# Minibinder variants against a DPANN NifU family protein

The target is a SUF system NifU family Fe-S cluster assembly protein from the DPANN group.

Target sequence: MNENLNPSFTGEGIYKENILDHYKNPHNRGKIANADIEFTENNPLCGDVITVDMKLDDNKIVDVKFNGQGCAISQAAMSMLTDEIKGKTLEQIKKINREDIVKLLGIEVGPVRTKCVVLGLVAVKEGIKEFEK

Starting binder: SRTPKQEEIERDAMRMLERSLRRVREAHKKSPAALRAALEIFAGSIWFARVILGPYLSPEAIRRVERYAAIHQEYLAQ

Modelled complex:
């Protein structure tokens, strides 16, 4: 066994740098004028408020933006999620679950932080639900 | 030896933690419910500093993060 390798040290560093980049330089932050879907979700325990705007063409997301205030990890997760859902159909997005958000982060966050990181997914899914009514 | 990026991340970490602690102190003056909510945000800031920012923090910055963690624990013990 290679004594110079520390699995806890080497396994998460790349993912943490990616999280930091998404926190400092969020992808798709902004607003969409005349969005087909606009939905705001909040987490009163964290004080987080996330609004998502989505533009559709034939049930596909052709543009997505988010804005609001949130804890650092929830903002990073939303930035990653908006990259993932751009170009997908509404049916594909409905299949995304909380485990998929954890996979996007690439690190374990624990049950408490999981509630923070899924806020954006809840907003996206609730927005789609309202749109399809 | 420390890069400008590392120094910026340390400053950002300390600003985040201090802002979060300030919110705890203000919430303590308002209500037990406000205090509980502010403490959850403070815990999240400490977690982010330890887990995400940790690789960029100097030993001195890590000690400062742990002092914030101790303050958080003092509030929970009351």
């Amino acid at each position: 066994m290679n004594e110079n390798l520390n699995p806890s040290f080497t396994g998460e560093g790349i993912y943490k740098e990616n999280i930091l980049d998404h926190y400092k330089n969020p992808h798709n932050r902004g607003k969409i004028a005349n969005a087909d879907i606009e939905f705001t979700e909040n987490n009163p325990l964290c004080g987080d408020v996330i609004t998502v705007d989505m533009k559709l063409d034939d049930n596909k997301i052709v543009d997505v933006k988010f804005n609001g205030q949130g804890c650092a990890i929830s903002q990073a997760a939303m930035s990653m999620l908006t990259d993932e859902i751009k170009g997908k159909t509404l049916e594909q997005i409905k299949k995304i679950n909380r485990e998929d958000i954890v996979k996007l982060l690439g690190i374990e966050v624990g049950p408490v932080r999981t509630k923070c990181v899924v806020l954006g997914l809840v907003a996206v899914k609730e927005g789609i639900k309202e749109f399809e009514k | 030896s420390r890069t400008p990026k590392q120094e910026e991340i340390e400053r950002d970490a300390m600003r985040m933690l201090e802002r979060s602690l300030r919110r705890v102190r203000e919430a303590h003056k308002k209500s037990p419910a406000a205090l509980r909510a502010a403490l959850e945000i403070f815990a999240g800031s400490i977690w982010f500093a330890r887990v995400i920012l940790g690789p960029y923090l100097s030993p001195e910055a890590i000690r400062r993060v742990e002092r914030y963690a101790a303050i958080h624990q003092e509030y929970l013990a009351q």

All structures and outcomes here are computed predictions, and none has been tested in the laboratory.

## 1. E40→F and I52→Q

Changing E40→F and I52→Q in the binder's second helix is computed to be strongly unfavorable. In the starting design, which remains the parent, E40 grazes target L45, V112 and R113, while I52 rests against target I19. The candidate has no reliable binding pose. A polar glutamine may be a poor partner for I19, but its effect cannot be separated from that of the bulky phenylalanine.

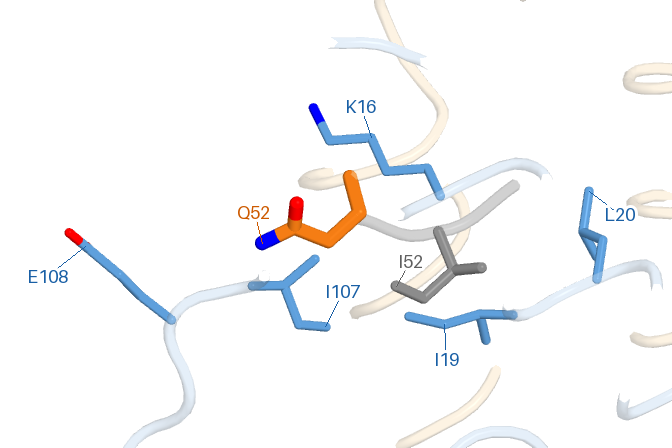
I52→Q, with the old side chain in gray, the new one in orange, and target residues including K16, I19 and L20 in blue. Here and below, any dashes link polar atoms that lie close in one sampled model; the text follows the consensus of the predictions, so the two can differ.

## 2. W47→E and F48→L

For W47→E with F48→L, the predicted effect is strongly negative. These adjacent aromatics on helix 2 cover a largely hydrophobic surface: W47 lies against target I73, V109 and R113, and F48 against target Y23, A72 and I73. Without the rings, the binder cannot be placed with confidence. Lost nonpolar packing is the likely cause, though this pair does not show which ring matters more.

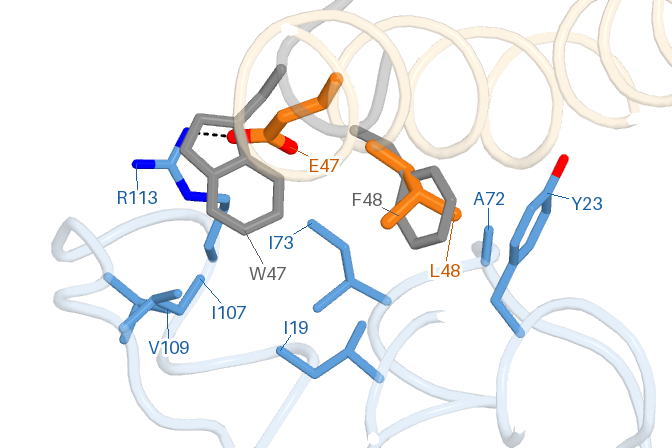
W47→E and F48→L, shown with target Y23, A72, I73, V109 and R113.

## 3. R50→K

R50→K is computed to be about neutral. Neither side chain at this helix 2 position holds a lasting contact with the target, and the positive charge is preserved. The binder shifts its pose and its R23 gains a hydrogen bond to target Q69, without any net benefit. The parent keeps R50.

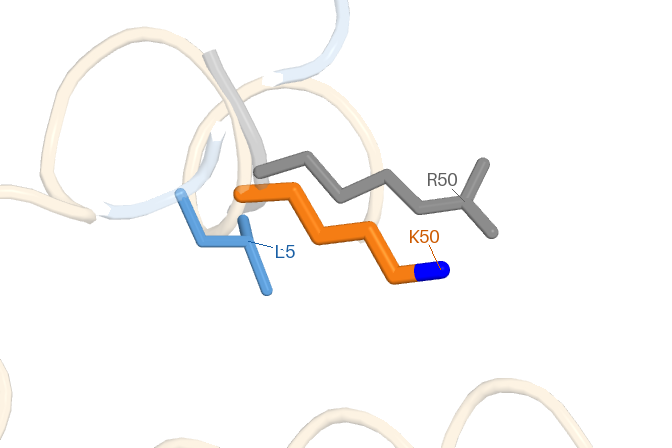
R50→K, shown with target L5.

## 4. E40→N and G54→A

Together, E40→N and G54→A have a positive predicted effect, and this candidate becomes the parent. Where E40 only skimmed the target, N40 settles against target loop residue C46, and binder R23 gains a hydrogen bond to target Q69. Position 54 has no persistent contact before or after. A shorter, neutral side chain may fit the loop better, and alanine may steady helix 2, but neither change is tested alone.

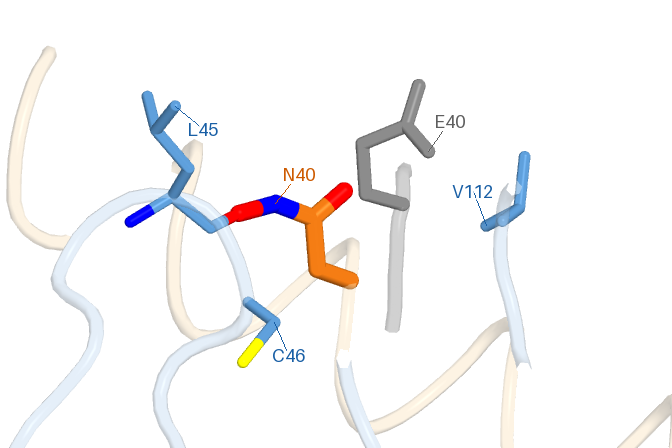
E40→N beside target L45, C46 and V112.

## 5. K5→N

K5→N, in helix 1, is computed to be unfavorable and is dropped. The parent's lysine just reaches target E17, whereas the shorter, uncharged asparagine makes no sustained contact. Although the lost contact is marginal, the result suggests that a positive charge near this acidic residue is useful.

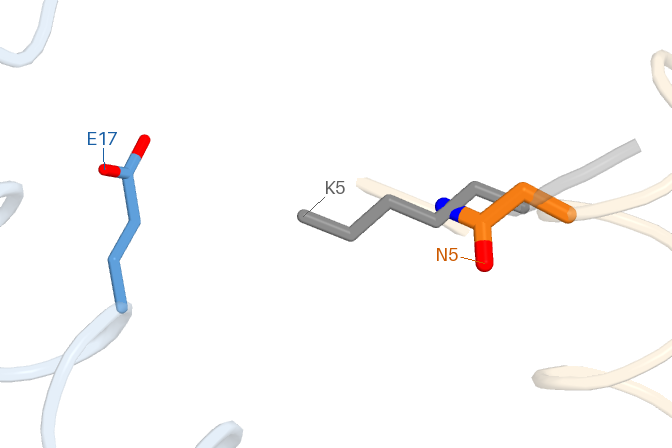
K5→N, shown with target E17.

## 6. F48→L

On its own, F48→L has a large negative predicted effect. The parent's phenyl ring sits among target I19, Y23, A72 and I73, and with leucine no dependable pose emerges. Leucine is also hydrophobic, so the site appears to need the size and flat shape of the ring. This change could be enough to explain candidate 2.

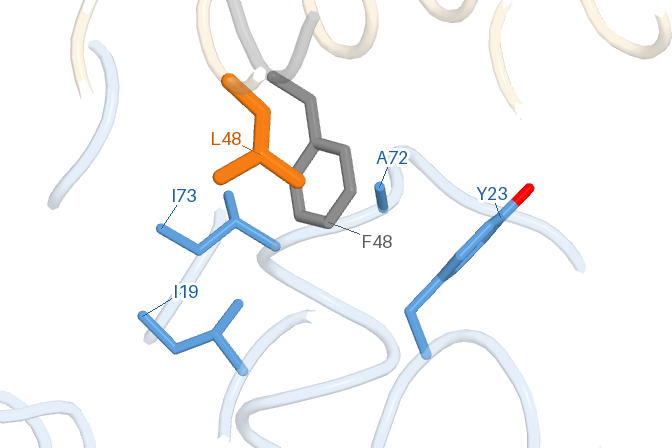
F48→L among target I19, Y23, A72 and I73.

## 7. K5→Y and W47→D

The combination of K5→Y and W47→D is computed to be unfavorable. Binder position 5 trades a faint contact with target E17 for one with L20. Aspartate at 47 gives up the tryptophan's packing on target I73, V109 and R113, and only brushes R113. New contacts from binder I41 to target G70 and from binder Y56 to target E17 do not compensate. Both the lost charge and the lost ring may contribute.

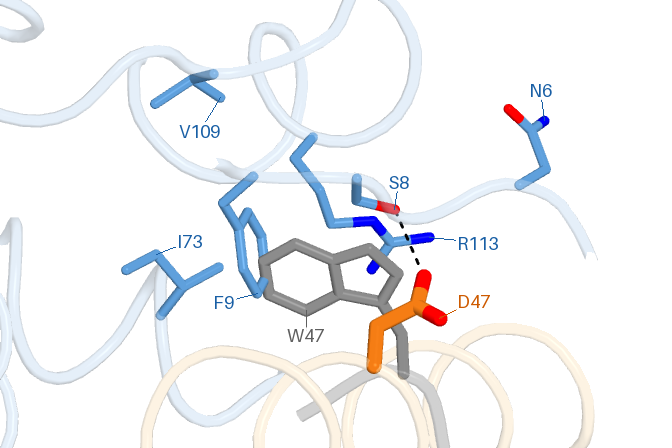
W47→D, with target residues including I73, V109 and R113.

## 8. W47→E

The predicted effect of W47→E alone is negative. Glutamate forms a salt bridge with target R113 but loses the packing against I73 and V109. Hydrogen bonds also appear between binder N40 and target R113, through the backbone, and between binder Y56 and target E17. Covering this patch with a broad ring seems worth more than pairing with its charge, and W47 stays.

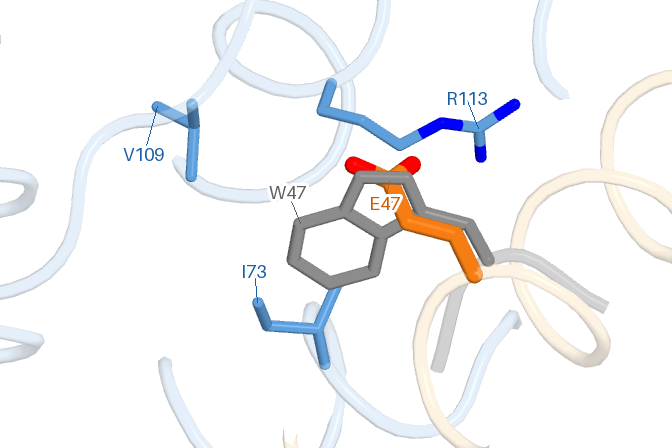
W47→E beside target I73, V109 and R113.

## 9. N40→H and F48→W

Pairing N40→H with F48→W is computed to be highly unfavorable. Both changes enlarge side chains that already touch the target, N40 at target C46 and F48 in the pocket formed by target I19, Y23, A72 and I73. Crowding is plausible, but the candidate's pose is too uncertain to show a cause.

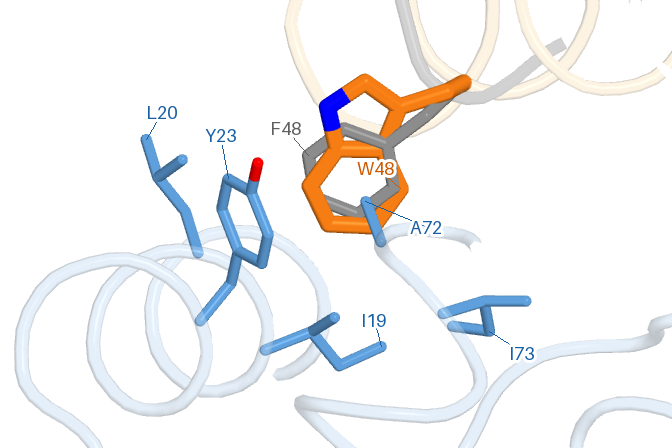
F48→W, shown with target I19, L20, Y23, A72 and I73.

## 10. D12→W and Y56→N

D12→W with Y56→N has a negative predicted effect. On helix 1, tryptophan replaces a salt bridge to target K24 with packing against target Y23 and K24. On helix 2, asparagine loses the tyrosine's contact with target L20 and finds no substitute. The added packing apparently does not repay these losses, though the cost cannot be assigned to either change.

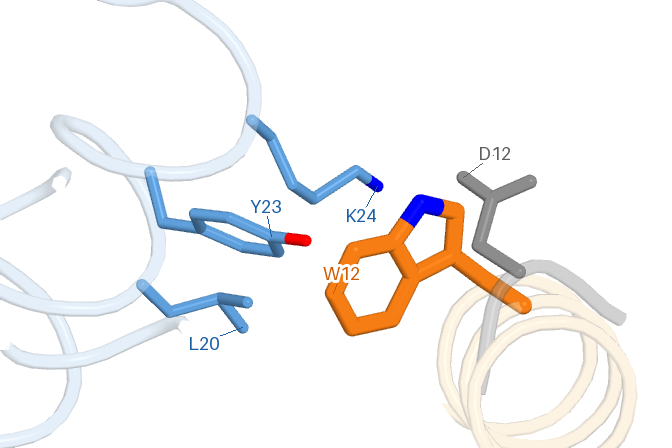
D12→W near target L20, Y23 and K24.

## 11. F48→P

F48→P is computed to be very unfavorable. It removes the ring that nestles among target I19, Y23, A72 and I73, and no trustworthy pose remains. Proline also lacks the backbone hydrogen bond donor that a helix relies on, so it may distort helix 2 as well as leave the pocket unfilled.

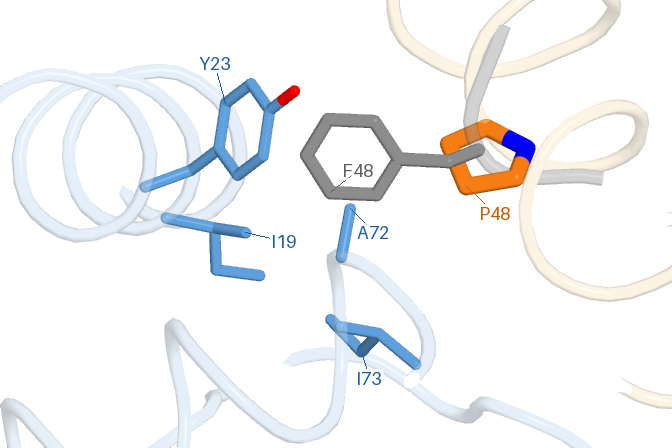
F48→P laid onto the parent's pose, with target I19, Y23, A72 and I73.

## 12. K5→R

With K5→R the predicted effect is positive, and the change is carried forward. Lysine made only glancing contact with target E17, while arginine forms salt bridges with both E17 and D21, a turn apart on the target helix. Binder Y56 also gains a hydrogen bond to E17. Arginine's reach and broad charged group probably help it span these carboxylates.

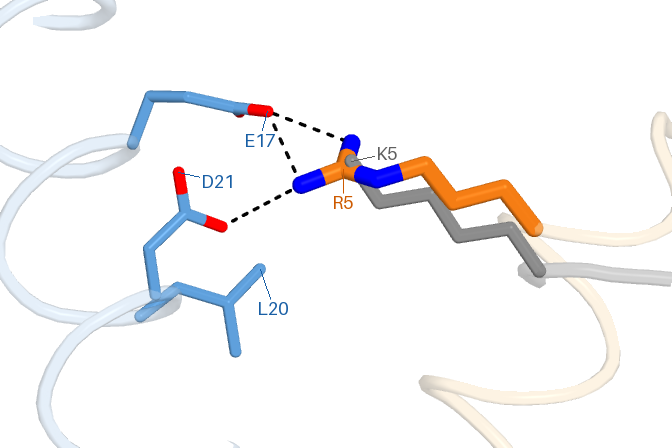
K5→R facing target E17, L20 and D21.

## 13. F48→W

As a single change, F48→W is computed to be strongly unfavorable. Tryptophan touches the same target residues as phenylalanine, I19, Y23, A72 and I73, while binder I41 moves from target G47 to C46. These contacts do not explain so large a penalty. Taken with the leucine and proline results, it suggests a pocket closely matched to phenylalanine, which the parent retains.

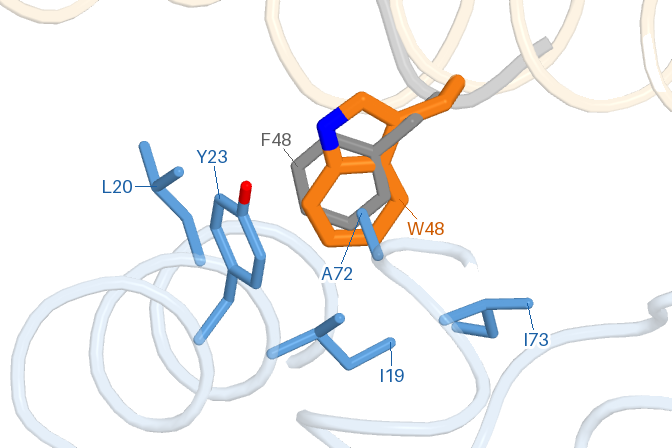
F48→W among target I19, L20, Y23, A72 and I73.

## 14. I41→M and S45→D

I41→M and S45→D, both on helix 2, are computed to be favorable together and pass into the parent. Methionine keeps the isoleucine's packing against target G47 and G70. Serine had no stable partner, but aspartate lies against target C71 and accepts a hydrogen bond from the backbone of A72. Binder M16 also gains contact with target Y23.

A carboxylate suits the free backbone NH groups at the start of a helix, where target A72 sits. That makes D45 a plausible contributor, although no candidate separates it from M41.

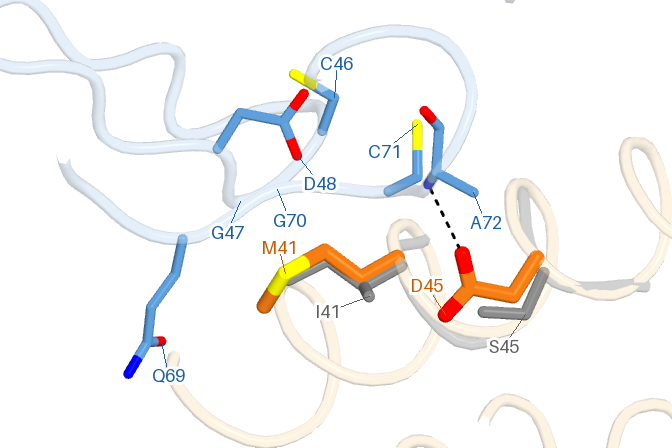
I41→M and S45→D, with target residues including G47, G70, C71 and A72.

## 15. I52→V

I52→V has essentially no predicted effect, so the parent keeps isoleucine. Valine is a carbon smaller but rests on the same target residues, K16 and I19. This helix 2 position seems to accept either branched hydrophobic side chain.

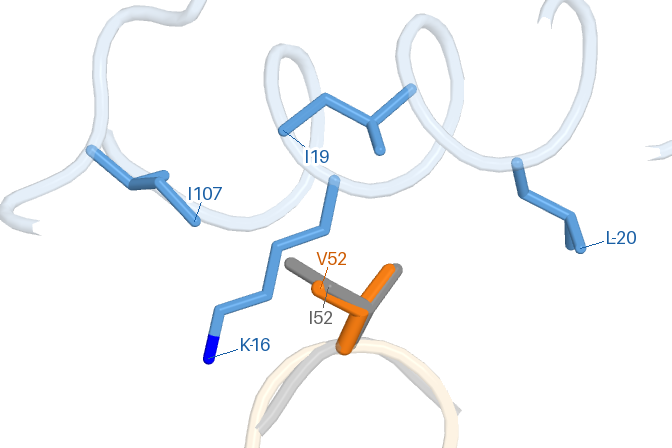
I52→V beside target K16, I19, L20 and I107.

## 16. L53→M

The predicted effect of L53→M is positive, making this candidate the parent. Leucine scarcely reaches target L20, whereas methionine packs against both L20 and Y23. Binder F48 gains contact with target L20 too. The longer, flexible side chain probably extends the hydrophobic cluster between helix 2 and the target helix.

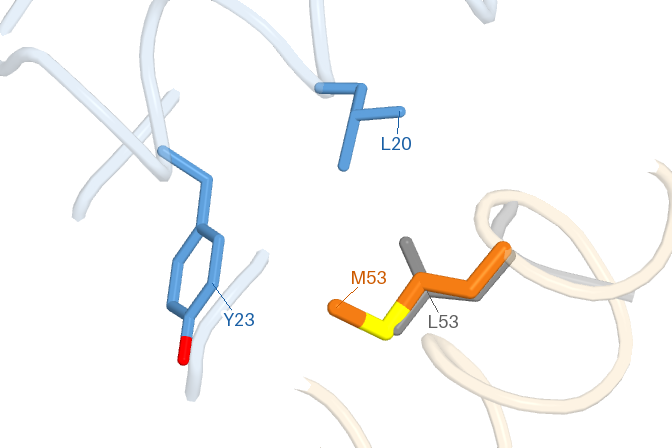
L53→M next to target L20 and Y23.

## 17. A37→G and Y56→R

A37→G with Y56→R is computed to be roughly neutral, and neither is kept. Glycine retains light contact with target C46 and G47 but loses L45. Arginine exchanges the tyrosine's hydrogen bond to target E17 and packing on L20 for a salt bridge with E17. The charge pair may offset the lost packing, though the paired change leaves this uncertain.

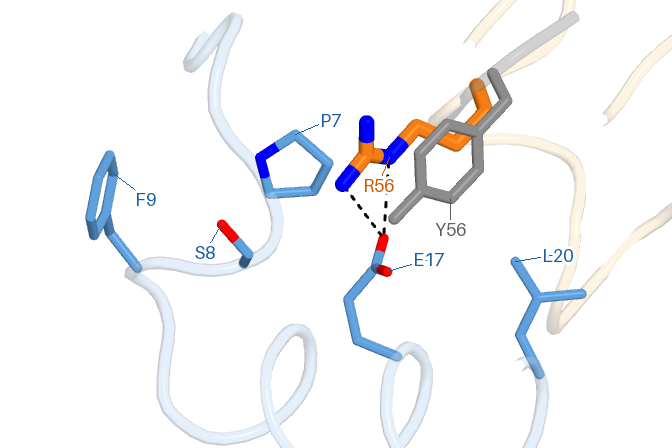
Y56→R, with target residues including E17 and L20.

## 18. R5→K

The reversal R5→K makes little predicted difference, and R5 stays. Lysine loses the salt bridge to target D21 but now holds one with E17, which it hardly reached in earlier parents. Arginine's advantage in candidate 12 may therefore depend on the rest of the binder, with positive charge being the more consistent preference.

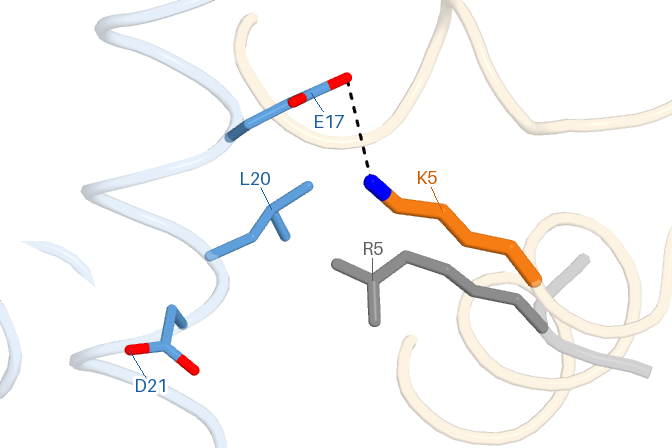
R5→K facing target E17, L20 and D21.

## 19. I9→R

I9→R, on helix 1, is computed to be about neutral and is not carried forward. Isoleucine lies against target L20 and K24; arginine keeps the L20 contact and forms salt bridges with target E17 and D21. Binder D12 gains packing on target K24, but binder R15 comes close to that lysine's like charge, and binder M53 loses target Y23. The gains and losses appear to cancel.

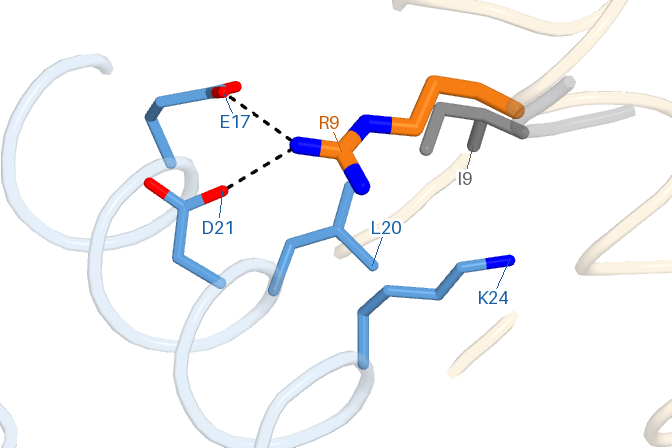
I9→R near target E17, L20, D21 and K24.

## The final design and what the target favors

Candidate 16 is the best design overall and is computed to be far more favorable than the start. It carries K5→R, E40→N, I41→M, S45→D, L53→M and G54→A.

Final binder: SRTPRQEEIERDAMRMLERSLRRVREAHKKSPAALRAALNMFAGDIWFARVIMAPYLSPEAIRRVERYAAIHQEYLAQ

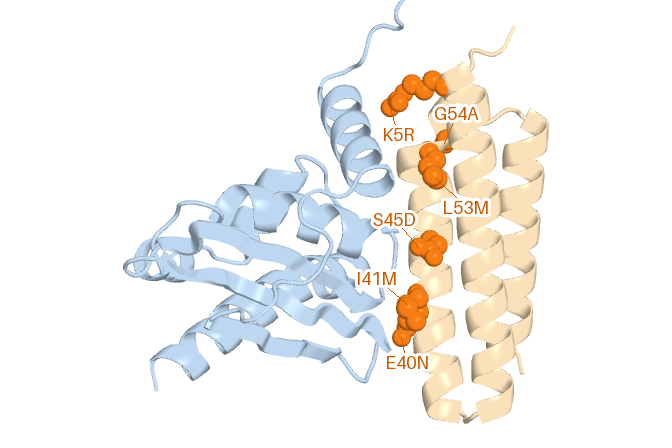
The final complex, with the target in pale blue, the binder in pale orange and side chains that differ from the start as orange spheres.

The predictions favor a hydrophobic center on binder helix 2. Phenylalanine at 48 fits among target I19, L20, Y23, A72 and I73, and tryptophan at 47 covers target I73, V109 and R113. Isoleucine or valine at 52 and methionine at 53 extend this packing along the target helix, where binder V51 makes a backbone hydrogen bond with target K16 and binder Y56 meets target E17 and L20.

Toward the target's cysteine-bearing loops, the favored binder combination is N40, M41 and D45, although none was tested alone. In the final model, N40 and D45 hydrogen bond to the backbone of target L45 and A72 respectively, and M41 lies on target Q69 and G70. On helix 1, the predictions favor complementary charge: arginine or lysine at 5 faces target E17, and the final design pairs its E8 and D12 with target K24.

The predictions argue most strongly against replacing F48, whether with leucine, tryptophan or proline. They also disfavor an acidic residue at 47 and a short, neutral one at 5. Extra salt bridges bring no predicted gain in the candidates that give up hydrophobic packing to form them.